User: What is the target, and where does the antibody meet it?

Expert: It is a major vault protein shoulder domain-containing protein from the sponge Amphimedon queenslandica, possibly just one domain of it. The site is largely helical, with adjoining loops, and mixes charged, polar and hydrophobic side chains. All structures here are computed, and every gain or loss in binding is a prediction, not a measurement.

User: Here is the target sequence: MLGPDFISDHITVETSDHARLKIAVSMNNEFRIERGNPESEAMLFSVPDFIGFACREVASKVRGKVASIPFEQFHKHSADIITAAVFGKNADGEVNKEVIFTANNLVITNIDIQSIEPIDHHMRDSLSKSVQMAIEISTK

And here is the starting antibody Fv: VH: QVQLQQSAAELARPGASVKMSCKASGYSFTFDDMHWIKQRPGQGLEWIGYIDPSKGKTEYNQKFRDKTTLTADKSSSTAYMQLSSLTSEDSAVYYCARMDIVELILDYWGQGTLVTVSA VL: QAVVTQESALTTSPGETVTLTCRSSTGAVTKANGANWVQEKPDHLFTGLIGGISNRNPGVPARFSGSLIGDKAALTITGAQTEDEAIYFCALLFNSIFVFGGGTKLTVL

Modelled complex:
Amino acid sequence: MLGPDFISDHITVETSDHARLKIAVSMNNEFRIERGNPESEAMLFSVPDFIGFACREVASKVRGKVASIPFEQFHKHSADIITAAVFGKNADGEVNKEVIFTANNLVITNIDIQSIEPIDHHMRDSLSKSVQMAIEISTK
Amino acid sequence: QVQLQQSAAELARPGASVKMSCKASGYSFTFDDMHWIKQRPGQGLEWIGYIDPSKGKTEYNQKFRDKTTLTADKSSSTAYMQLSSLTSEDSAVYYCARMDIVELILDYWGQGTLVTVSA
Amino acid sequence: QAVVTQESALTTSPGETVTLTCRSSTGAVTKANGANWVQEKPDHLFTGLIGGISNRNPGVPARFSGSLIGDKAALTITGAQTEDEAIYFCALLFNSIFVFGGGTKLTVL
């Protein structure tokens, strides 16, 4: 296995009921290349910013899914919703264990939510401390 | 393929309790919520509540809060609903339905369990 | 508690387009209400068609679609077929609680 094994990013999302949130995530990743194959090994350098590319693709998937979900539902199932949005589900309805970016064979094998914070001042003021702590606990 | 297999019909006397089951297969039981719905003849559908099998968290329609207990057994992929202090108003067909928490769909329904309460 | 209202009955013909509606007593139906449409066929056979307003369950025919029309959720059947004769229930999500409508009996003649 080659390449970075850990990526961190922040994703700004808005729920279907317009709660704006900042999500800190980290991801385990690996490159899958065929050893001794120069063309396969050269793929590591075919995309100048592999980390940035992967982060943008993940953010797009997360934003798209969260936009269809009300805040209370997202709060209740945030880790599972983000994981399913990023990895997708197979034909049996199970969340896939990995996602592969075919341009460079970068594979994401896990995503962890580090924190979820409201962005808007009024949203933060209306959230009780216990609700914010529940969000933080669900991401541990 | 997702399947929800519910337990057999129940015949009970007033004041008794019954516990019915909903065995899930074809998906990860703890990933999605399990909802329960009541249908009396001629009265449409009433939402009873749900359980999140991963955390054991439940939510109840207030009408059913003192009537029902929802539980789940992760090892057998089975959700349970217990009805207590039965009356004739509890005679109905009871359904389990999976909620896909990502798409927000009550997508797969069990075949129903008939409960008949008679003296 | 919110009340969810549907037409009690609608009649259509094979090949026609029919729209069923779902109204909330609390105001306009929005994406946050995650409208679900469930089909009941004889012998208590329930199939989830749509949730989240417009997300179709895999395996449900493409003639079924969900949308918001004005202040209501809508189920549209484009090119109705005789096997679509059924009772259709709408369910709206209010926070974590579903409320079902009374159901619409669709007749296809």
């Amino acid at each position: 296995m080659l390449g970075p094994d850990f990526i961190s990013d922040h994703i700004t999302v808005e729920t279907s009921d317009h709660a704006r949130l900042k999500i800190a995530v980290s991801m385990n990743n690996e490159f899958r290349i065929e050893r001794g194959n120069p063309e396969s090994e050269a793929m590591l350098f075919s995309v100048p910013d592999f980390i940035g590319f992967a982060c943008r693709e993940v953010a797009s998937k997360v934003r798209g899914k969260v936009a269809s979900i009300p805040f209370e539902q997202f709060h209740k199932h945030s880790a599972d919703i983000i994981t399913a949005a990023v990895f997708g589900k197979n034909a049996d309805g199970e969340v896939n264990k990995e996602v592969i970016f075919t341009a460079n064979n970068l594979v994401i094998t896990n995503i962890d939510i580090q924190s979820i914070e409201p962005i808007d001042h009024h949203m933060r003021d209306s959230l009780s401390k216990s609700v914010q702590m529940a969000i933080e606990i669900s991401t541990k | 393929q997702v399947q929800l297999q519910q337990s057999a019909a129940e015949l009970a006397r007033p004041g008794a309790s019954v516990k019915m089951s909903c065995k899930a297969s074809g998906y990860s039981f703890t990933f999605d919520d399990m909802h329960w719905i009541k249908q009396r003849p001629g009265q449409g559908l009433e939402w009873i509540g749900y359980i999140d099998p991963s955390k054991g968290k439940t939510e109840y329609n207030q009408k059913f809060r003192d009537k029902t207990t929802l539980t789940a057994d992760k090892s057998s992929s089975t959700a349970y609903m217990q009805l207590s202090s039965l009356t004739s108003e509890d005679s109905a067909v009871y359904y389990c339905a999976r909620m896909d928490i990502v798409e927000l769909i009550l997508d797969y329904w069990g075949q129903g369990t008939l409960v008949t309460v008679s003296a | 508690q919110a009340v969810v209202t549907q037409e009690s009955a609608l009649t259509t013909s094979p090949g026609e387009t029919v729209t069923l509606t779902c109204r909330s007593s609390t105001g306009a139906v929005t994406k946050a209400n995650g409208a679900n449409w469930v089909q009941e066929k004889p012998d208590h056979l329930f199939t989830g068609l749509i949730g989240g307003i417009s997300n179709r369950n895999p395996g449900v025919p493409a003639r079924f679609s969900g949308s918001l029309i004005g202040d209501k959720a809508a189920l549209t059947i484009t090119g109705a077929q005789t096997e679509d004769e059924a009772i259709y229930f709408c369910a709206l999500l209010f926070n974590s609680i579903f409320v079902f409508g009374g159901g619409t009996k669709l007749t296809v003649l």

Numbering runs sequentially along each chain. What does VH I101V, in CDR-H3, do?

Expert: It comes out behind the starting design in the prediction. Valine keeps isoleucine's branched shape but is one carbon shorter. Neither antibody settles into a reliable pose on the target, so no contact can account for the difference. The starting design remains the incumbent, the best so far, on which each mutation is made.

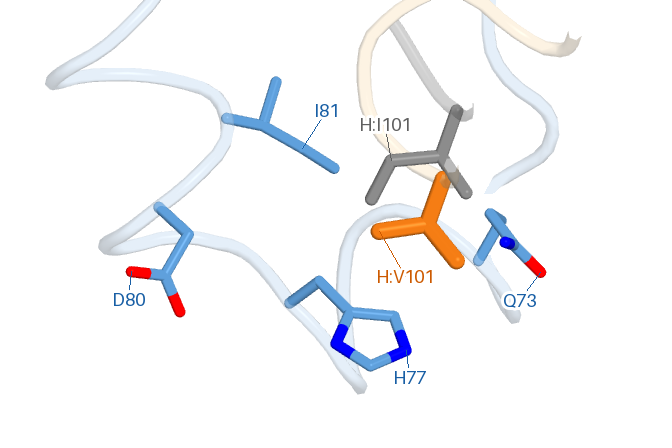
VH I101V near target Gln73, His77, Asp80 and Ile81, with the old side chain in gray, the new in orange and target residues in blue. Throughout, dashed lines are the polar contacts of just the one model drawn; the text goes by what most predictions agree on, which may be fewer bonds.

User: What about VL L93F, in CDR-L3?

Expert: The prediction puts this candidate behind too. A flat aromatic ring replaces a smaller aliphatic side chain, but the placement stays uncertain, so a clash cannot be assumed.

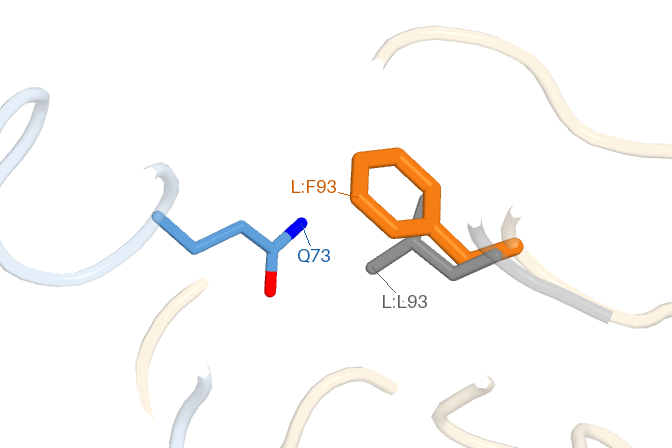
VL L93F, shown with target Gln73.

User: And VH D100E, in CDR-H3?

Expert: It trails the incumbent in the prediction. Glutamate carries the same negative charge one carbon farther out. With no dependable pose for either version, the reason is unclear.

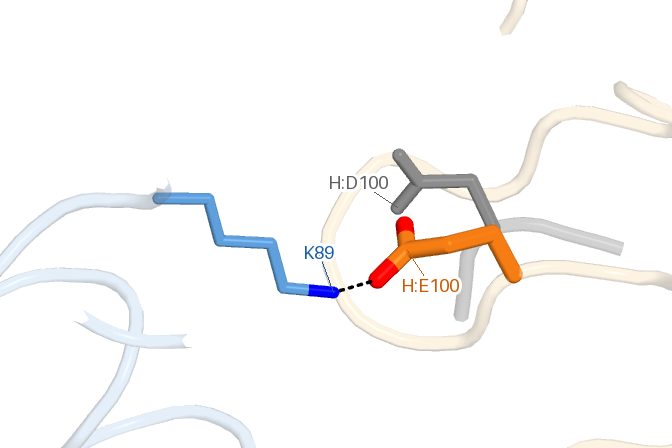
VH D100E, shown with target Lys89.

User: How does VH D33S fare, in CDR-H1?

Expert: Serine comes out behind aspartate in the prediction. The mutation trades a negative charge for a small hydroxyl group, but the docking is too uncertain to say whether the charge is what matters.

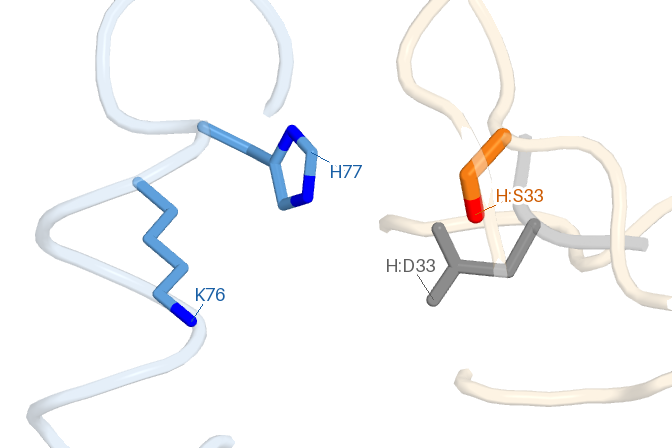
VH D33S beside target Lys76 and His77.

User: What happens with VH F31Y, in the same loop?

Expert: This candidate falls behind in the prediction. Tyrosine adds a polar hydroxyl to the ring. The antibody still lacks a trustworthy position on the target, leaving the result unexplained.

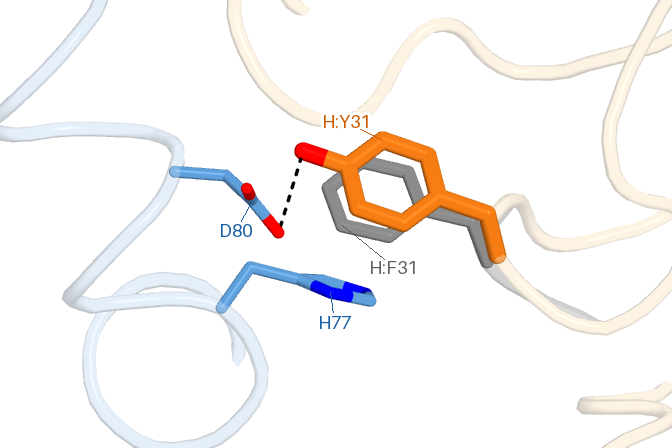
VH F31Y with target His77 and Asp80, the old binder laid onto the new pose.

User: And VH Y50R, in CDR-H2?

Expert: The prediction places it behind the incumbent. A long, positively charged side chain replaces an aromatic one, and there are no reliable contacts to compare before and after.

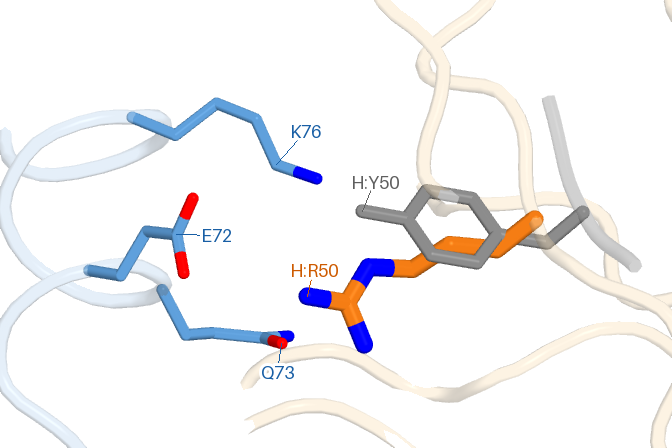
VH Y50R with target Glu72, Gln73 and Lys76.

User: What does VL N95G do, in CDR-L3?

Expert: It comes out far ahead in the prediction and becomes the incumbent. A credible pose now appears, in which VL Gly95 only grazes target Glu72 and Gln73. Such light contact is unlikely to explain so large a gain. Glycine has no side chain and can take backbone angles that other residues find difficult, so it may remove an obstruction or let the loop fit against the helix.

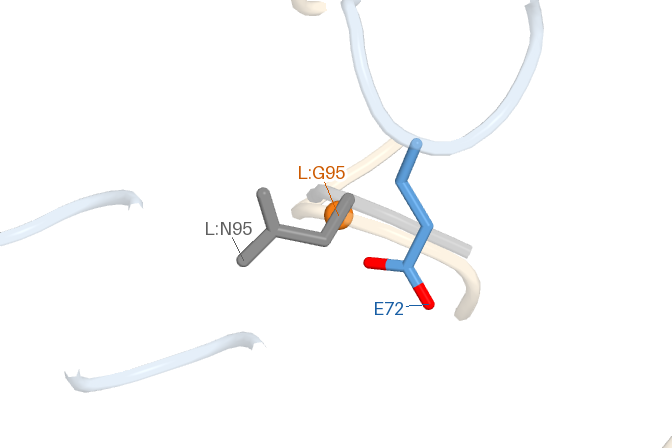
VL N95G near target Glu72, the old binder laid onto the new pose.

User: How does VH I101V do on this background?

Expert: It lands behind the incumbent in the prediction. VH residue 101 rests against target His77 as either isoleucine or valine, and with the mutation VH Val102 gains contact with target Ile81. That addition does not rescue it. Possibly the shorter side chain covers the histidine less fully.

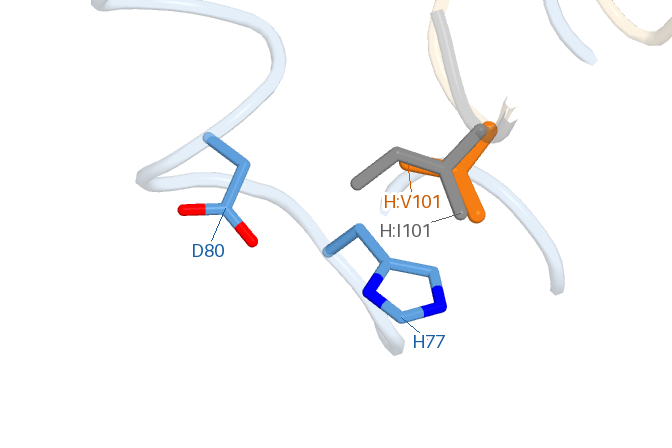
VH I101V with target His77 and Asp80.

User: And VH D100P?

Expert: The prediction leaves it far behind. In the incumbent, VH Asp100 forms a salt bridge with target Lys89, whereas with proline there is no longer a reliable pose at all. Proline removes the charge and constrains the backbone, and either could matter. Glutamate also trailed here, though on the uncertain starting background, so charge alone may not be enough.

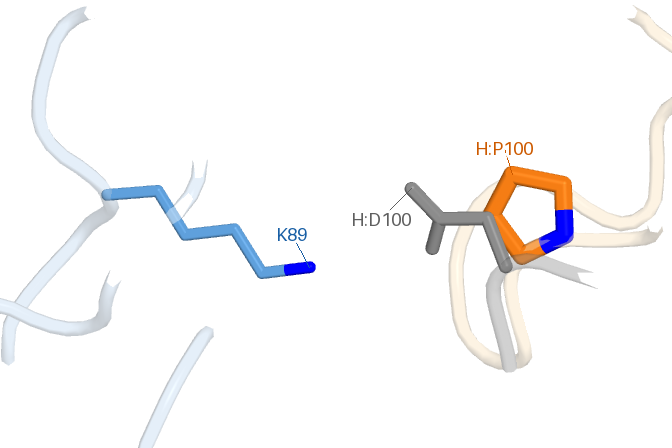
VH D100P, shown with target Lys89.

User: What about VL G34A, in CDR-L1?

Expert: Alanine comes out ahead in the prediction, and the incumbent now carries it along with VL N95G. Neither glycine nor alanine makes a lasting contact with the target here, so the contacts do not explain the gain. The added methyl group might steady the loop or fill a small space within the antibody.

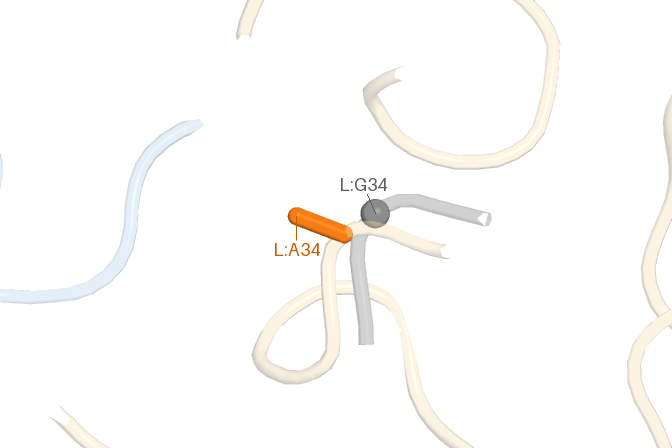
VL G34A, with no target residue close enough to be drawn.

User: How does VL L93P fare?

Expert: It drops far behind in the prediction. VL Leu93 lies against target Gln73, and with proline the antibody loses its well-defined placement. Proline has less reach and no backbone NH, so it may both give up that packing and distort CDR-L3.

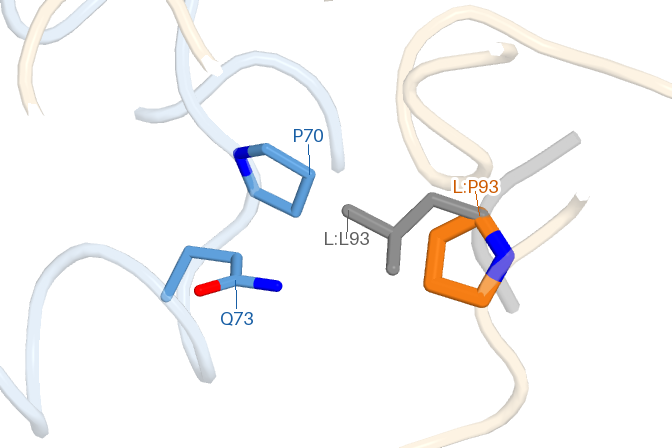
VL L93P near target Pro70 and Gln73.

User: And its neighbor, VL F94L?

Expert: That candidate comes out behind in the prediction. Neither side chain touches the target consistently, so there is no lost contact to blame. The phenylalanine ring may help support the loop from within the antibody.

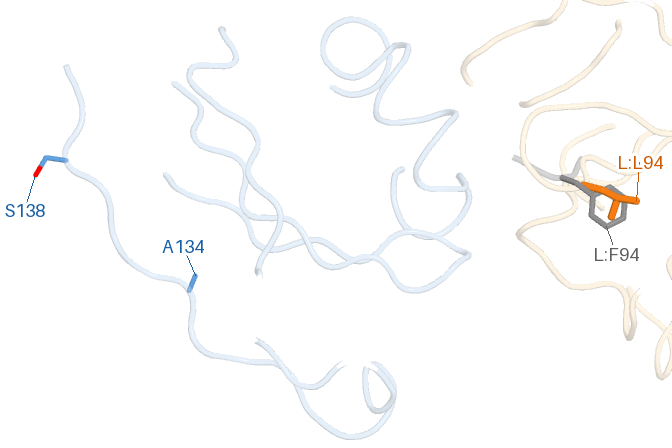
VL F94L, shown with target Ala134 and Ser138.

User: What does VH D33E do?

Expert: The prediction puts it ahead, and it joins the two VL mutations in the incumbent. VH Asp33 hydrogen-bonds to target His77. Glutamate keeps that bond, packs against the histidine as well, and forms a salt bridge with target Lys76. The extra carbon probably lets the acid reach both residues. This fits the earlier result with serine, which is short and uncharged, although that comparison lacked a reliable pose.

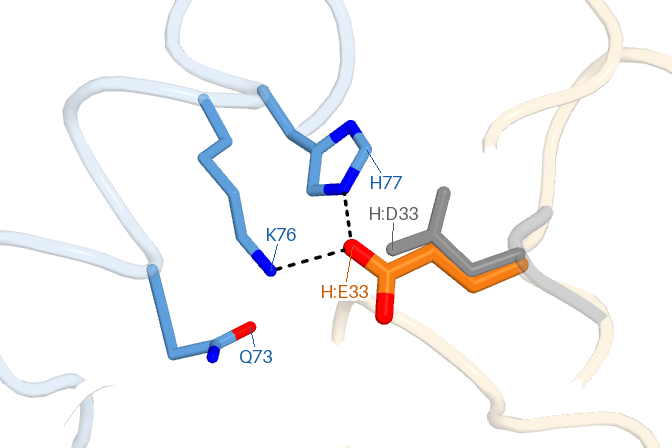
VH D33E with target Gln73, Lys76 and His77.

User: With that glutamate in place, what about VH I101V?

Expert: Valine again finishes behind in the prediction. Contact with target His77 persists, and VH Val102 gains a backbone hydrogen bond to target Lys65 and packing against Ile81. Meanwhile VH Tyr50 stops packing against target Lys76. The interface seems to shift without benefit. Since valine trails on all three backgrounds, isoleucine's extra bulk appears useful.

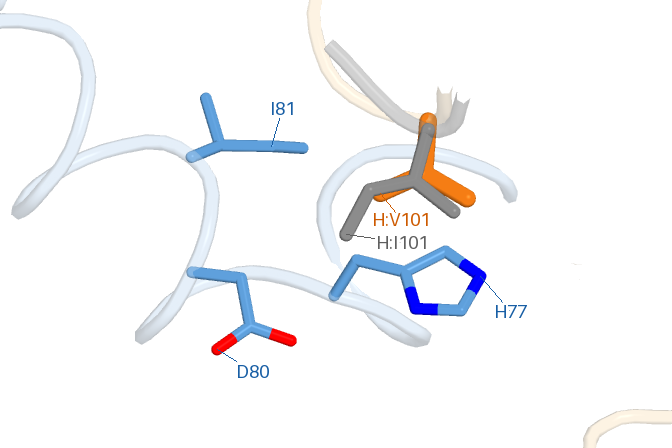
VH I101V with target His77, Asp80 and Ile81.

User: And VL L93S?

Expert: It comes out far behind in the prediction. Serine swaps leucine's packing against target Gln73 for a hydrogen bond to the same residue. VL Ser96 loses its hydrogen bond to target Glu72, while VH Glu59 no longer sits close to that like-charged residue. Neither the new bond nor the presumably eased repulsion compensates. With phenylalanine and proline also trailing, the position seems to suit leucine's particular size and nonpolar shape.

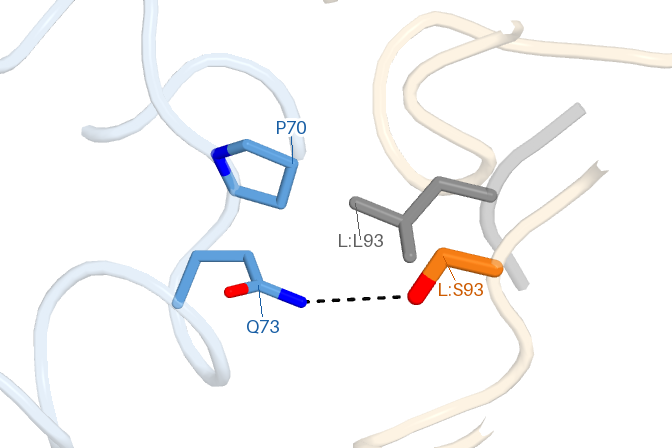
VL L93S near target Pro70 and Gln73.

User: Which design is best overall?

Expert: The incumbent with VL N95G, VL G34A and VH D33E. It is far ahead of the start in the prediction, and its interface is modelled with confidence.

Its sequence is: VH: QVQLQQSAAELARPGASVKMSCKASGYSFTFDEMHWIKQRPGQGLEWIGYIDPSKGKTEYNQKFRDKTTLTADKSSSTAYMQLSSLTSEDSAVYYCARMDIVELILDYWGQGTLVTVSA VL: QAVVTQESALTTSPGETVTLTCRSSTGAVTKANAANWVQEKPDHLFTGLIGGISNRNPGVPARFSGSLIGDKAALTITGAQTEDEAIYFCALLFGSIFVFGGGTKLTVL

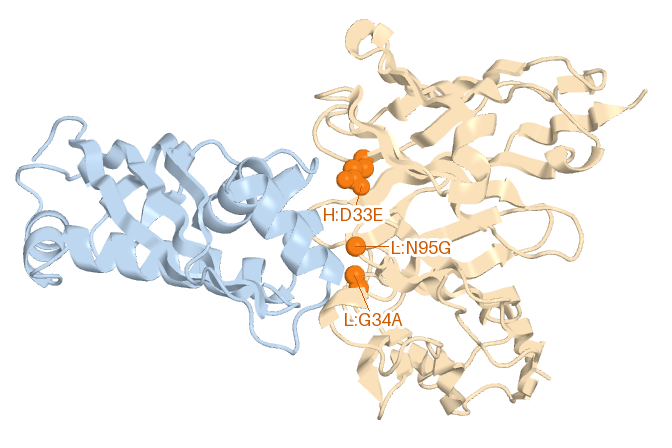
The final complex, with the target in pale blue, the binder in pale orange and the side chains that differ from the start as orange spheres.

User: So what does this target want from a binder?

Expert: The predictions favor a close fit along the target's helical face from Glu72 to His77. On VL, that means glycine at 95, whose backbone hydrogen-bonds to target Gln73 in the final model, and leucine at 93 to pack against the same residue. VL Ser96 hydrogen-bonds to target Glu72. On VH, they favor a long acidic side chain at 33 to engage target Lys76 and His77, tyrosine at 50 to pack against and hydrogen-bond to Lys76, and isoleucine at 101 against His77.

Other modelled contacts surround this core. VH Phe31 lies against target Asp80 and Val95. At positions that no mutation tests, VH Glu103 forms a salt bridge with target Lys65, VH Val102 packs against that lysine, VH Leu104 covers target Ile69 and Gln73, and VL Ala32 touches target Asp17. VH Glu59 remains near target Glu72, a possible repulsion.

Alanine at VL 34 and phenylalanine at VL 94 are favored despite making no steady contact. So is aspartate at VH 100, although its salt bridge to target Lys89 is not among the final contacts. The predictions argue most strongly against proline at VH 100 or VL 93, serine at VL 93 and a return to asparagine at VL 95, and consistently against shortening VH Ile101 to valine.